# Mutating a minibinder against an ImmA/IrrE family metallo-endopeptidase

The starting design is a helical minibinder of 91 residues, directed at an ImmA/IrrE family metallo-endopeptidase from Bacillota. Every structure and binding effect described here is predicted by computation, and none is measured.

Target sequence: MHYHKLLTEYAEIPVKEIELQYGFRGLYRNGHIIIDKLQTNVQKRCVLAEELGHHFKTVGNIIDQTKLNNVRQEKIARRWAYNKLIPLPCFVEAYEYGCSNRFEISEFLNVTEEFLQEALERYIEKYGTYIYHKNLIIQFNPLNIFEKREKRYG

Starting binder: DELIKFLFEFLADFLEEKSETDKEAKEIAKALKKAIKDSKNFEKNKDLLKELIEYVEKNPDEIDPYGMSPRNVKNMLKLLKEMYARAKKSQ

Structure prediction before any mutation:
């Protein structure tokens, strides 16, 4: 359901599922996406977000992109995908649902553990190993979410 | 073969963009467009495959960064080399 919801949200972008083989999971060309049909819907959702990342960085940021470095461009596309599927508020939602570890969080968010780990590495780079959010501490490595307790006694 | 057609179309678009400054890219783009139209001879065109492999290997970081990841470039090169090897054996 989550994969098909993402397809519907971006229905103006043609997506075709075919058997890709040879290690390809997804490809993007000129506003068209193809995705390997021999993946789970969770895998397809992550792959689709990455290919959408390629699309939107091409459409929205061409003028800001003065260097054609493939590694940097891939990072920007991946960051788009992480922000789309794993925005910071989702960790609060996962905690409130009862998730307490990486596997449970990945299942709750409908992403692969690999995708979640990549997003966490990005958030560590951006924020450090933990952040405060409302009354919670979101620790990115190891992934854990717990309540901030104010102790005055010491 | 839908994947191979997609990859050849991608490469043709990329090489046509390079063709303003690279005559080799222009010649390869023409051959690719013909191969795409012919649709059944990709594996038999070993000269085209060799030229594609050599061009990609010289320019691995310049293959359309807006549409193809480094992982996909590596996989494309592997596939082209496998096609070339099969074309050599069929001689």

Binder helix 1 lies along the target's strands. Its Leu3, Phe6 and Leu7 cover a largely hydrophobic surface that includes target Leu20, Phe24, Leu27 and Ile34. Binder Glu2 forms a salt bridge with target Lys16, while binder Glu9 and Asp13 pair with target Arg29. Helix 4 reaches target His54, Lys57 and Gln73, and helix 5 follows the target segment from Tyr22 to Leu27.

All mutations are in the binder. Each mutant is compared with the parent sequence, meaning the best design up to that point.

## Around target Arg29 and Tyr22

The first mutant combines Glu9Lys and Leu79Met. Glu9 is salt-bridged to target Arg29, and Leu79 rests against target Tyr22. The pair is predicted to be neutral, so the parent sequence stays. Lys9 only grazes Arg29, while Met79 keeps the Tyr22 contact. This salt bridge seems dispensable, although new backbone contacts with target Asn70 may offset its loss.

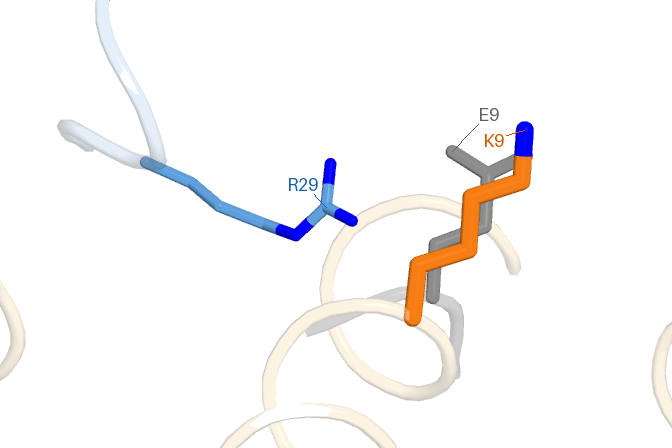
Glu9Lys beside target Arg29, with the old side chain in gray, the new one in orange and target residues in blue. Only one of the repeated predictions is pictured each time, with dashes for its possible hydrogen bonds; the text follows the consensus of the predictions, so the two can differ.

Next come Asp13Tyr, Pro70Tyr and Asn72Ile. Asp13 pairs with target Arg29, and Pro70 touches target Asn70 and Glu74. Asn72 lies against target Phe24 and Leu27 and hydrogen-bonds to the backbone of target Gly26. Predicted binding is far weaker. The model finds no reliable placement for the binder, so the cause is unresolved, though isoleucine cannot make the side-chain bond to Gly26.

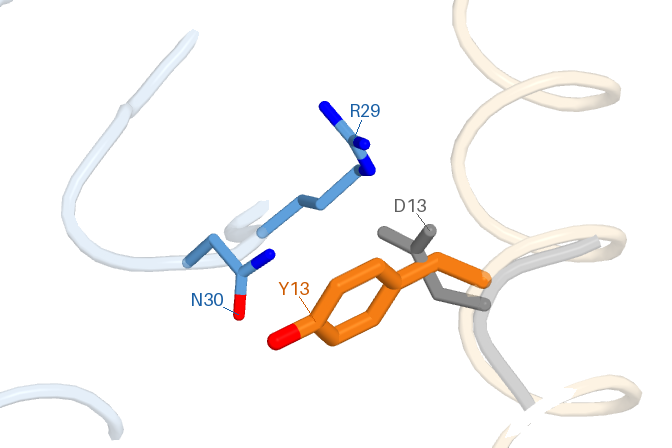
Asp13Tyr near target Arg29 and Asn30, with the mutant laid onto the earlier design's pose.

Leu79Ile alone changes the side chain resting on target Tyr22. It scores below the parent sequence. Ile79 touches Tyr22 and also target Phe24, and binder Glu82 gains a hydrogen bond to Tyr22, but binder Asn75 loses its bond to the backbone of target Gly23. Branching close to the backbone may shift how helix 5 meets this loop.

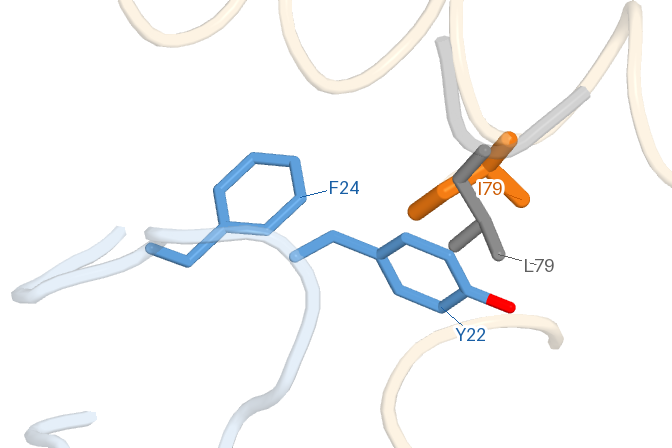
Leu79Ile with target Tyr22 and Phe24.

## The binder's N-terminus and helices 4 and 5

Glu2Lys is paired with Arg71His. Glu2 bridges to target Lys16 and touches target Ile18, whereas Arg71 has no consistent partner. The combination is predicted to be strongly deleterious. No trustworthy pose emerges. Placing a positive charge beside Lys16 is a plausible cost, but this mutant cannot separate the two mutations.

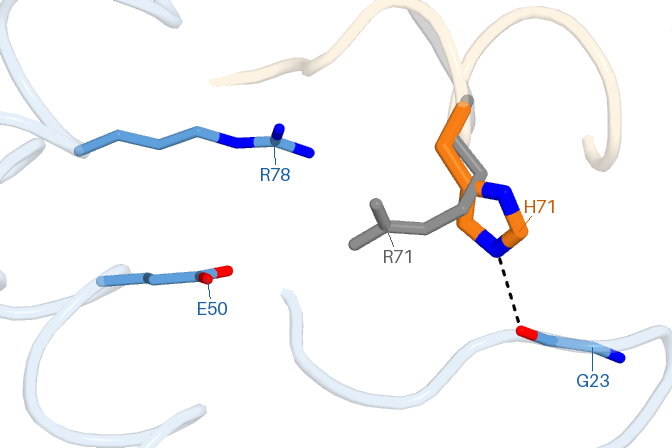
Arg71His with target Gly23, Glu50 and Arg78.

Pro65Ala replaces a helix 4 residue that leans on target Gln73 and hydrogen-bonds through its backbone to target Lys57. Predicted binding is stronger, and Ala65 enters the parent sequence. The alanine hardly reaches Gln73, so direct contacts do not explain the gain. Removing proline's backbone constraint may let this region settle more favorably.

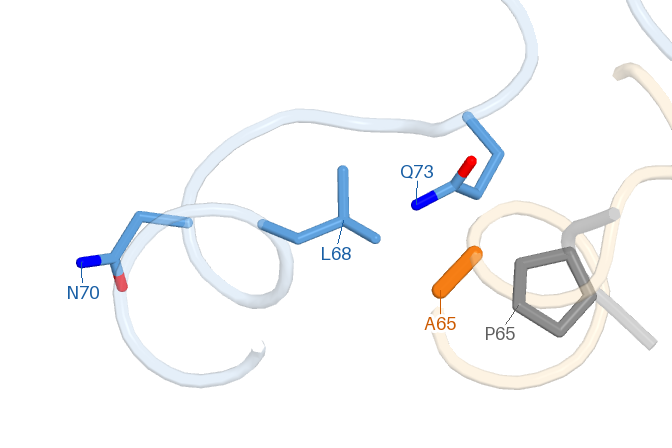
Pro65Ala among target Leu68, Asn70 and Gln73.

## The target's strands and its Arg72–Glu74 patch

Phe6Trp and Leu79Tyr enlarge two interface residues. Phe6 sits against target Leu27, Tyr28, Arg29, His32 and Ile34, and Leu79 against target Tyr22. This mutant scores below the parent sequence. Both new rings keep the old partners, and binder Asp13 gains a bond to target Asn30. However, binder Leu7 loses target Leu27 and binder Glu9 loses its backbone bond to Arg29, suggesting that extra bulk displaces helix 1.

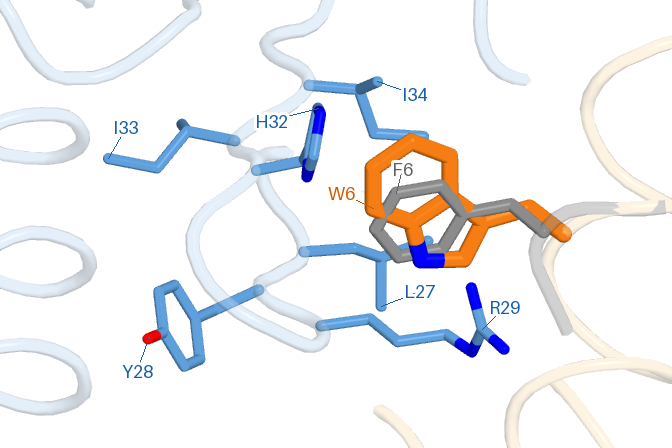
Phe6Trp against target Leu27, Tyr28, Arg29, His32, Ile33 and Ile34.

Asp13Trp, Asp64Tyr and Arg71Gln each remove a charge. Asp13 pairs with target Arg29, Asp64 pairs with target Arg72 while lying near the like-charged target Glu74, and Arg71 is now close to target Arg25. Predicted binding is essentially unchanged, and the mutations are not kept. Trp13 spreads over target Arg29, Asn30 and Thr58, Tyr64 meets target Val71, and Gln71 has no stable partner. New packing and reduced repulsion may balance the lost salt bridges.

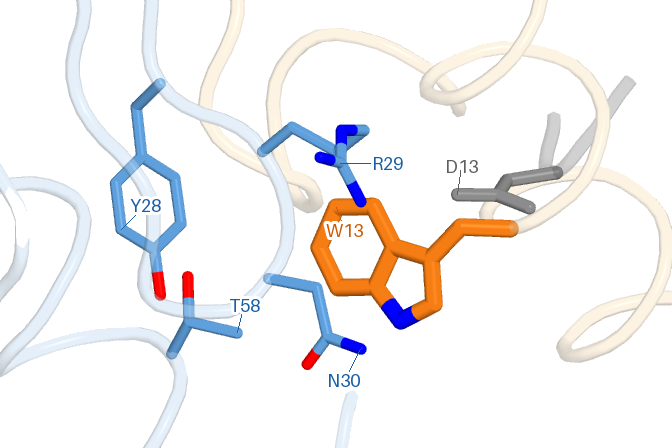
Asp13Trp with target Tyr28, Arg29, Asn30 and Thr58.

Asp64Gly removes the side chain between target Arg72 and Glu74, while Asn72Asp alters the one bonded to the backbone of target Gly26. Together they are predicted to be neutral and are set aside. Gly64 scarcely contacts the target. Asp72 loses the Gly26 bond and lies near the negative target Glu51, yet still fits against target Phe24 and Leu27. Preserving asparagine's shape and polarity may be enough here.

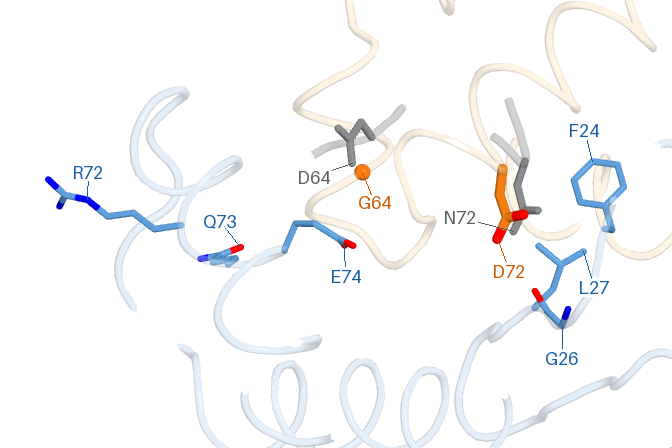
Asn72Asp and Asp64Gly with target Phe24, Gly26, Leu27, Arg72, Gln73 and Glu74.

In Leu3Phe with Asp64Val, the old residues are a leucine against target Leu20 and Phe24 and the aspartate bridged to target Arg72. The mutant scores level with the parent sequence, which stays. Phe3 keeps both partners and adds target Gln21, and Val64 rests on target Glu74. Binder Leu7 and Asn72 lose target Leu27 while binder Phe10 gains it, so the packing appears redistributed without improving.

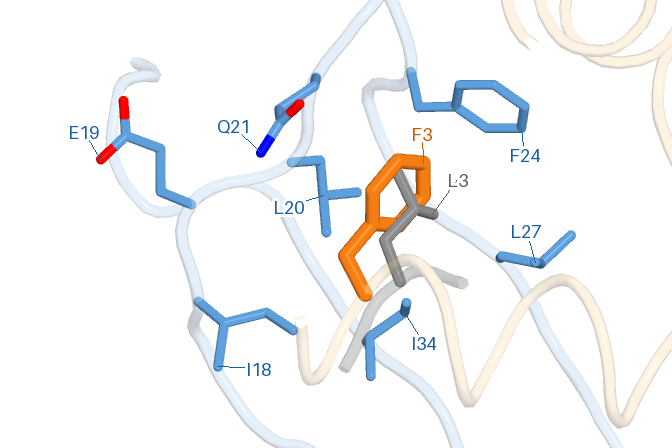
Leu3Phe with target Ile18, Glu19, Leu20, Gln21, Phe24, Leu27 and Ile34.

Asp64Val returns with Leu7Val, which shortens a side chain touching target Phe24 and Leu27. The predicted effect is neutral, and neither is adopted. Val7 only brushes those residues, and Val64 again trades the target Arg72 salt bridge for contact with target Glu74. Leu7 seems to be a supporting contact.

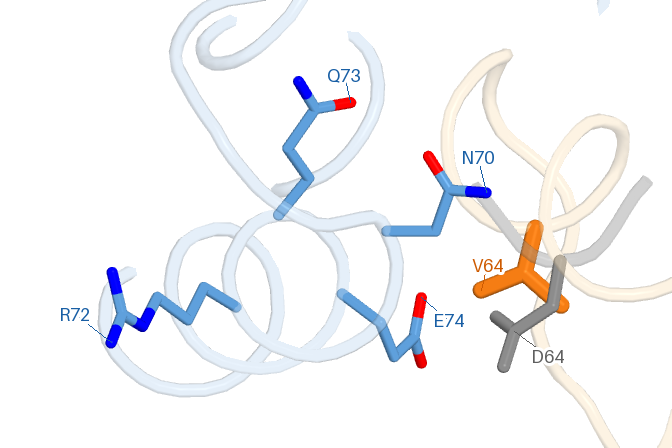
Asp64Val with target Asn70, Arg72, Gln73 and Glu74.

Glu2Lys is now tested alone, reversing the charge that faces target Lys16. Predicted binding is weaker. Lys2 still touches target Ile18, but the salt bridge is gone, which suggests that this charge pair matters. The loss is smaller than when Arg71His accompanied it, although the parent sequence has since changed.

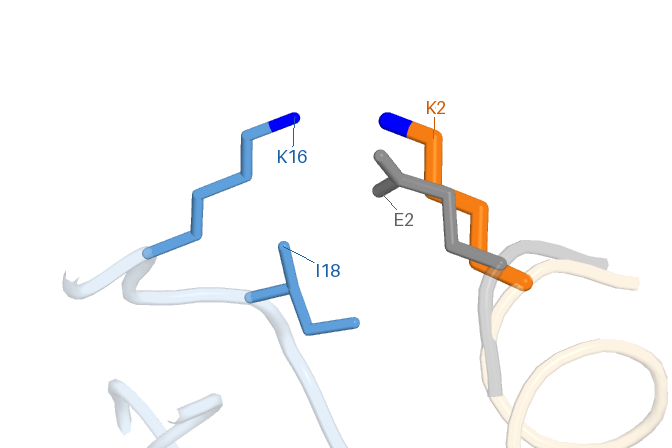
Glu2Lys beside target Lys16 and Ile18.

## Binder helix 5, its preceding loop and the helix 1 face

The next mutant carries Gly67Asn, Pro70Ser and Glu82Asp. Gly67 makes only glancing contact with target His54 and Gln73, Pro70 leans on target Glu74, and Glu82 hydrogen-bonds to target Tyr22. The set is predicted to be beneficial and joins the parent sequence. Asn67 fits against target Tyr28 and His54 and hydrogen-bonds to target Lys57. Ser70 bonds to Glu74 through both backbone and side chain, which proline cannot do, and Asp82 keeps the Tyr22 bond. The new polar contacts are a likely explanation, but no mutation is isolated.

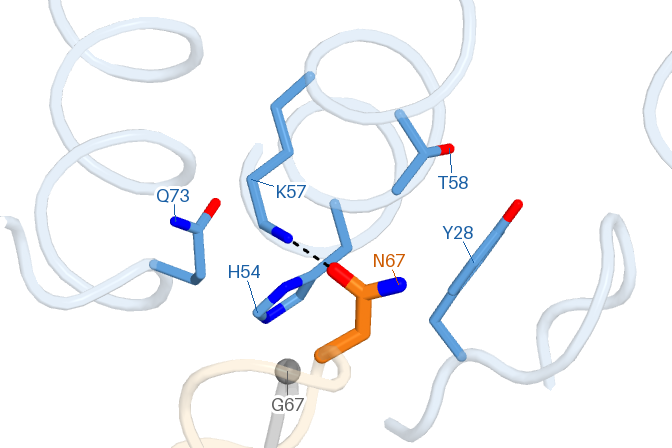
Gly67Asn with target Tyr28, His54, Lys57, Thr58 and Gln73.

Asn72Pro and Asp82Val replace residues that hydrogen-bond to target Gly26 and Tyr22, respectively. The mutant scores far below the parent sequence. Pro72 is nearly out of reach of target Phe24 and Leu27, and Val82 touches Tyr22 without bonding to it. Several neighboring contacts rearrange, so proline may be distorting the start of helix 5.

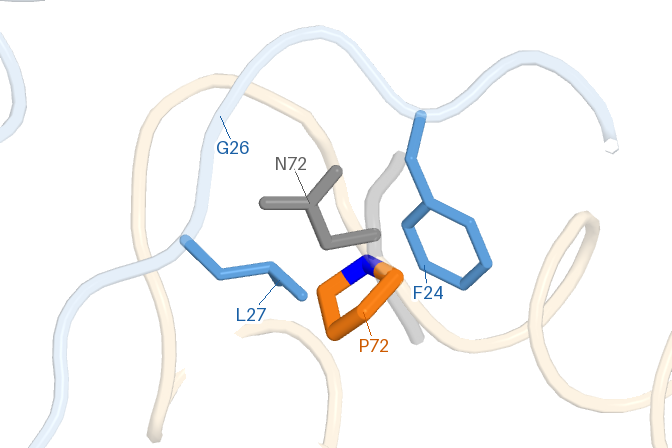
Asn72Pro with target Phe24, Gly26 and Leu27.

Phe10Tyr adds a hydroxyl to the ring lying against target Arg29, and Ser39Gly changes a loop residue with no regular target contact. Predicted binding is stronger, and both are carried forward. Tyr10 still lies against Arg29, and Gly39 remains off the interface. Elsewhere, binder Met68 gains contact with target Leu27 and binder Asp64 with target Arg72. The mutated residues' own contacts do not account for the gain.

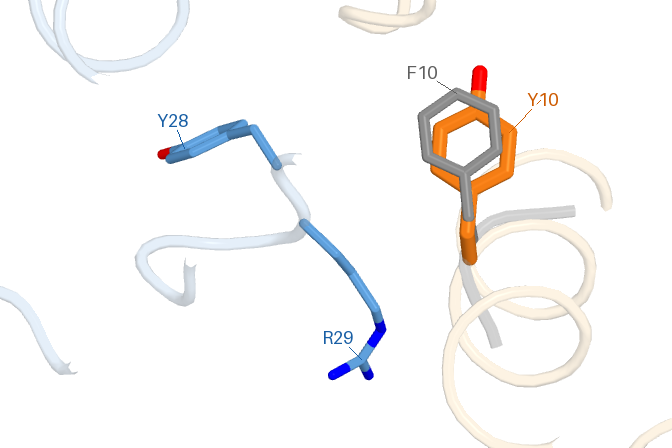
Phe10Tyr with target Tyr28 and Arg29.

## Binder contacts in helices 1, 4 and 5

Leu3Gln, Ser19Gly and Asp64Val come together. Leu3 covers target Leu20, Gln21 and Phe24, and Ser19 has no lasting target contact. Asp64 now bonds to the backbone of target Gln73 and Glu74 as well as pairing with target Arg72. The trio is predicted to be highly deleterious. Gln3 bonds to the Gln21 backbone but loses Phe24, Val64 touches only Glu74, and binder Met68 and Asn72 lose target Leu27. Lost hydrophobic cover and a helix-weakening glycine could both contribute. Valine was tolerated at position 64 earlier, but Asp64 is more engaged in this parent sequence.

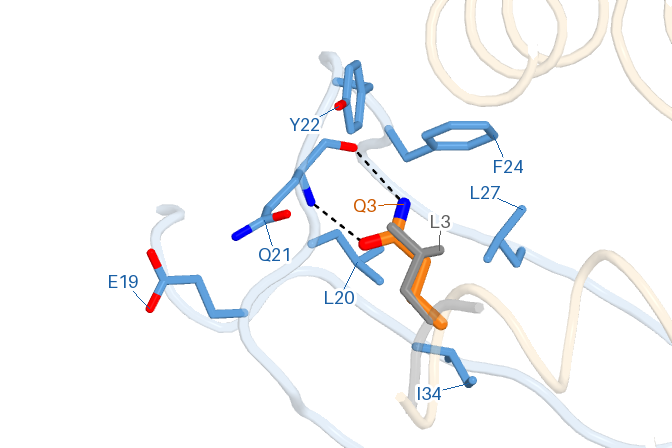
Leu3Gln with target Glu19, Leu20, Gln21, Tyr22, Phe24, Leu27 and Ile34.

Another mutant combines Glu9Tyr, Asp64Gln and Lys78Val. Glu9 pairs with target Arg29, Asp64 holds target Arg72 to Glu74, and Lys78 rests on target Tyr22. It scores below the parent sequence. Tyr9 and Val78 keep touching their partners, though Tyr9 forms no salt bridge. Gln64 is almost detached, and binder Ser70 loses its side-chain bond to Glu74. Since an earlier mutant tolerated losing Glu9, the disrupted network around position 64 is the likelier cause.

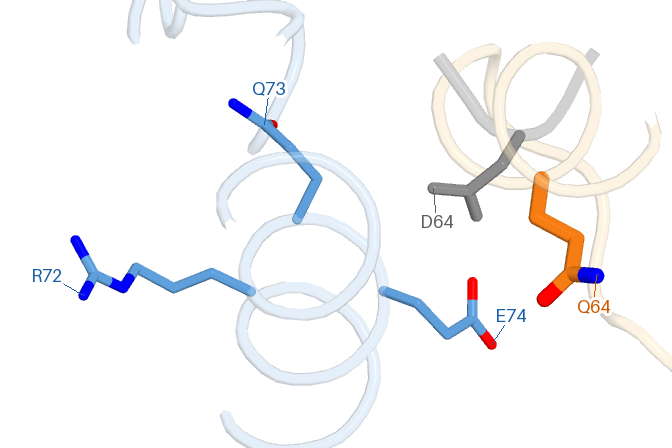
Asp64Gln with target Arg72, Gln73 and Glu74.

Tyr10Phe, Arg71Ile and Asn72Leu make three positions less polar. Tyr10 lies against target Arg29, Arg71 touches target Arg25 and bonds to the backbone of target Gly23, and Asn72 meets target Phe24, Gly26 and Leu27. Predicted binding is much weaker. Phe10 hardly meets Arg29, and neither Ile71 nor Leu72 holds a target contact. Nonpolar side chains probably suit this stretch of exposed target backbone poorly.

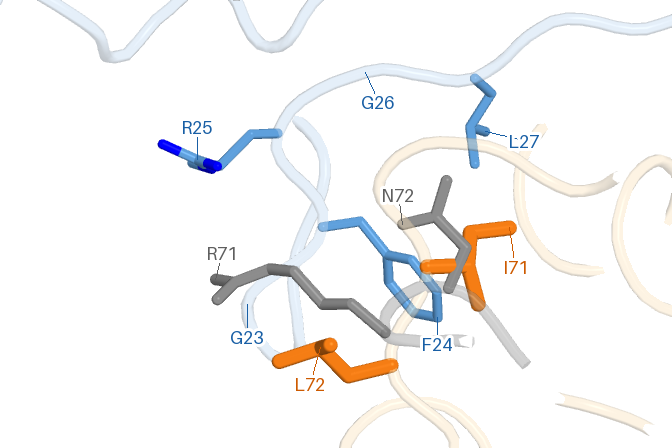
Asn72Leu and Arg71Ile with target Gly23, Phe24, Arg25, Gly26 and Leu27.

## The resulting interface

The best design carries Phe10Tyr, Ser39Gly, Pro65Ala, Gly67Asn, Pro70Ser and Glu82Asp. It scores far above the starting design, and its interface is predicted with confidence.

Final binder: DELIKFLFEYLADFLEEKSETDKEAKEIAKALKKAIKDGKNFEKNKDLLKELIEYVEKNPDEIDAYNMSSRNVKNMLKLLKDMYARAKKSQ

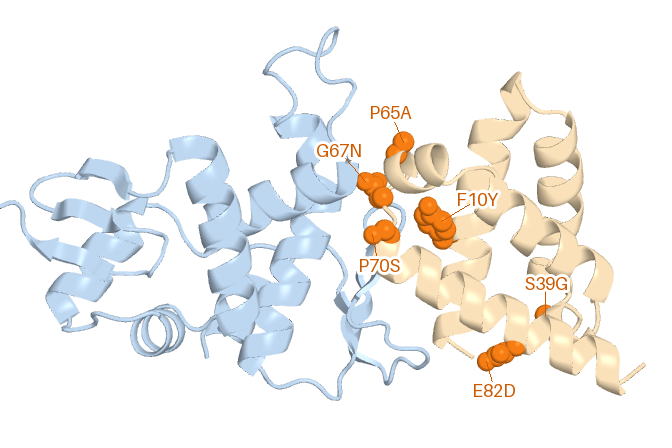
The final complex, with the target in pale blue, the binder in pale orange and side chains that differ from the start as orange spheres.

For this target, the predictions favor a hydrophobic helix 1 face held by polar contacts. Binder position 3 suits leucine or phenylalanine over target Leu20 and Phe24, and Phe6 fits the strands around target Leu27 and Ile34, supported by Leu7. Position 2 favors an acid opposite target Lys16. Tyr10 lies against target Arg29, whose salt bridges with binder Glu9 and Asp13 appear individually replaceable.

Further along the binder, the predictions favor alanine over proline at 65, with small polar residues nearby: Asn67 at target His54 and Lys57, Ser70 at target Glu74 and, in that setting, Asp64 at target Arg72. Position 72 suits asparagine or aspartate beside target Phe24 and Leu27. Binder Asn75 bonds to the target's loop backbone, while Leu79 and Asp82 meet target Tyr22.

The clearest things to avoid are lysine at binder position 2 and isoleucine at 79, each predicted to be deleterious on its own. Mutants with isoleucine, leucine or proline at 72, glutamine at 3, or larger rings at both 6 and 79 also score lower, though that evidence comes only from combined mutations.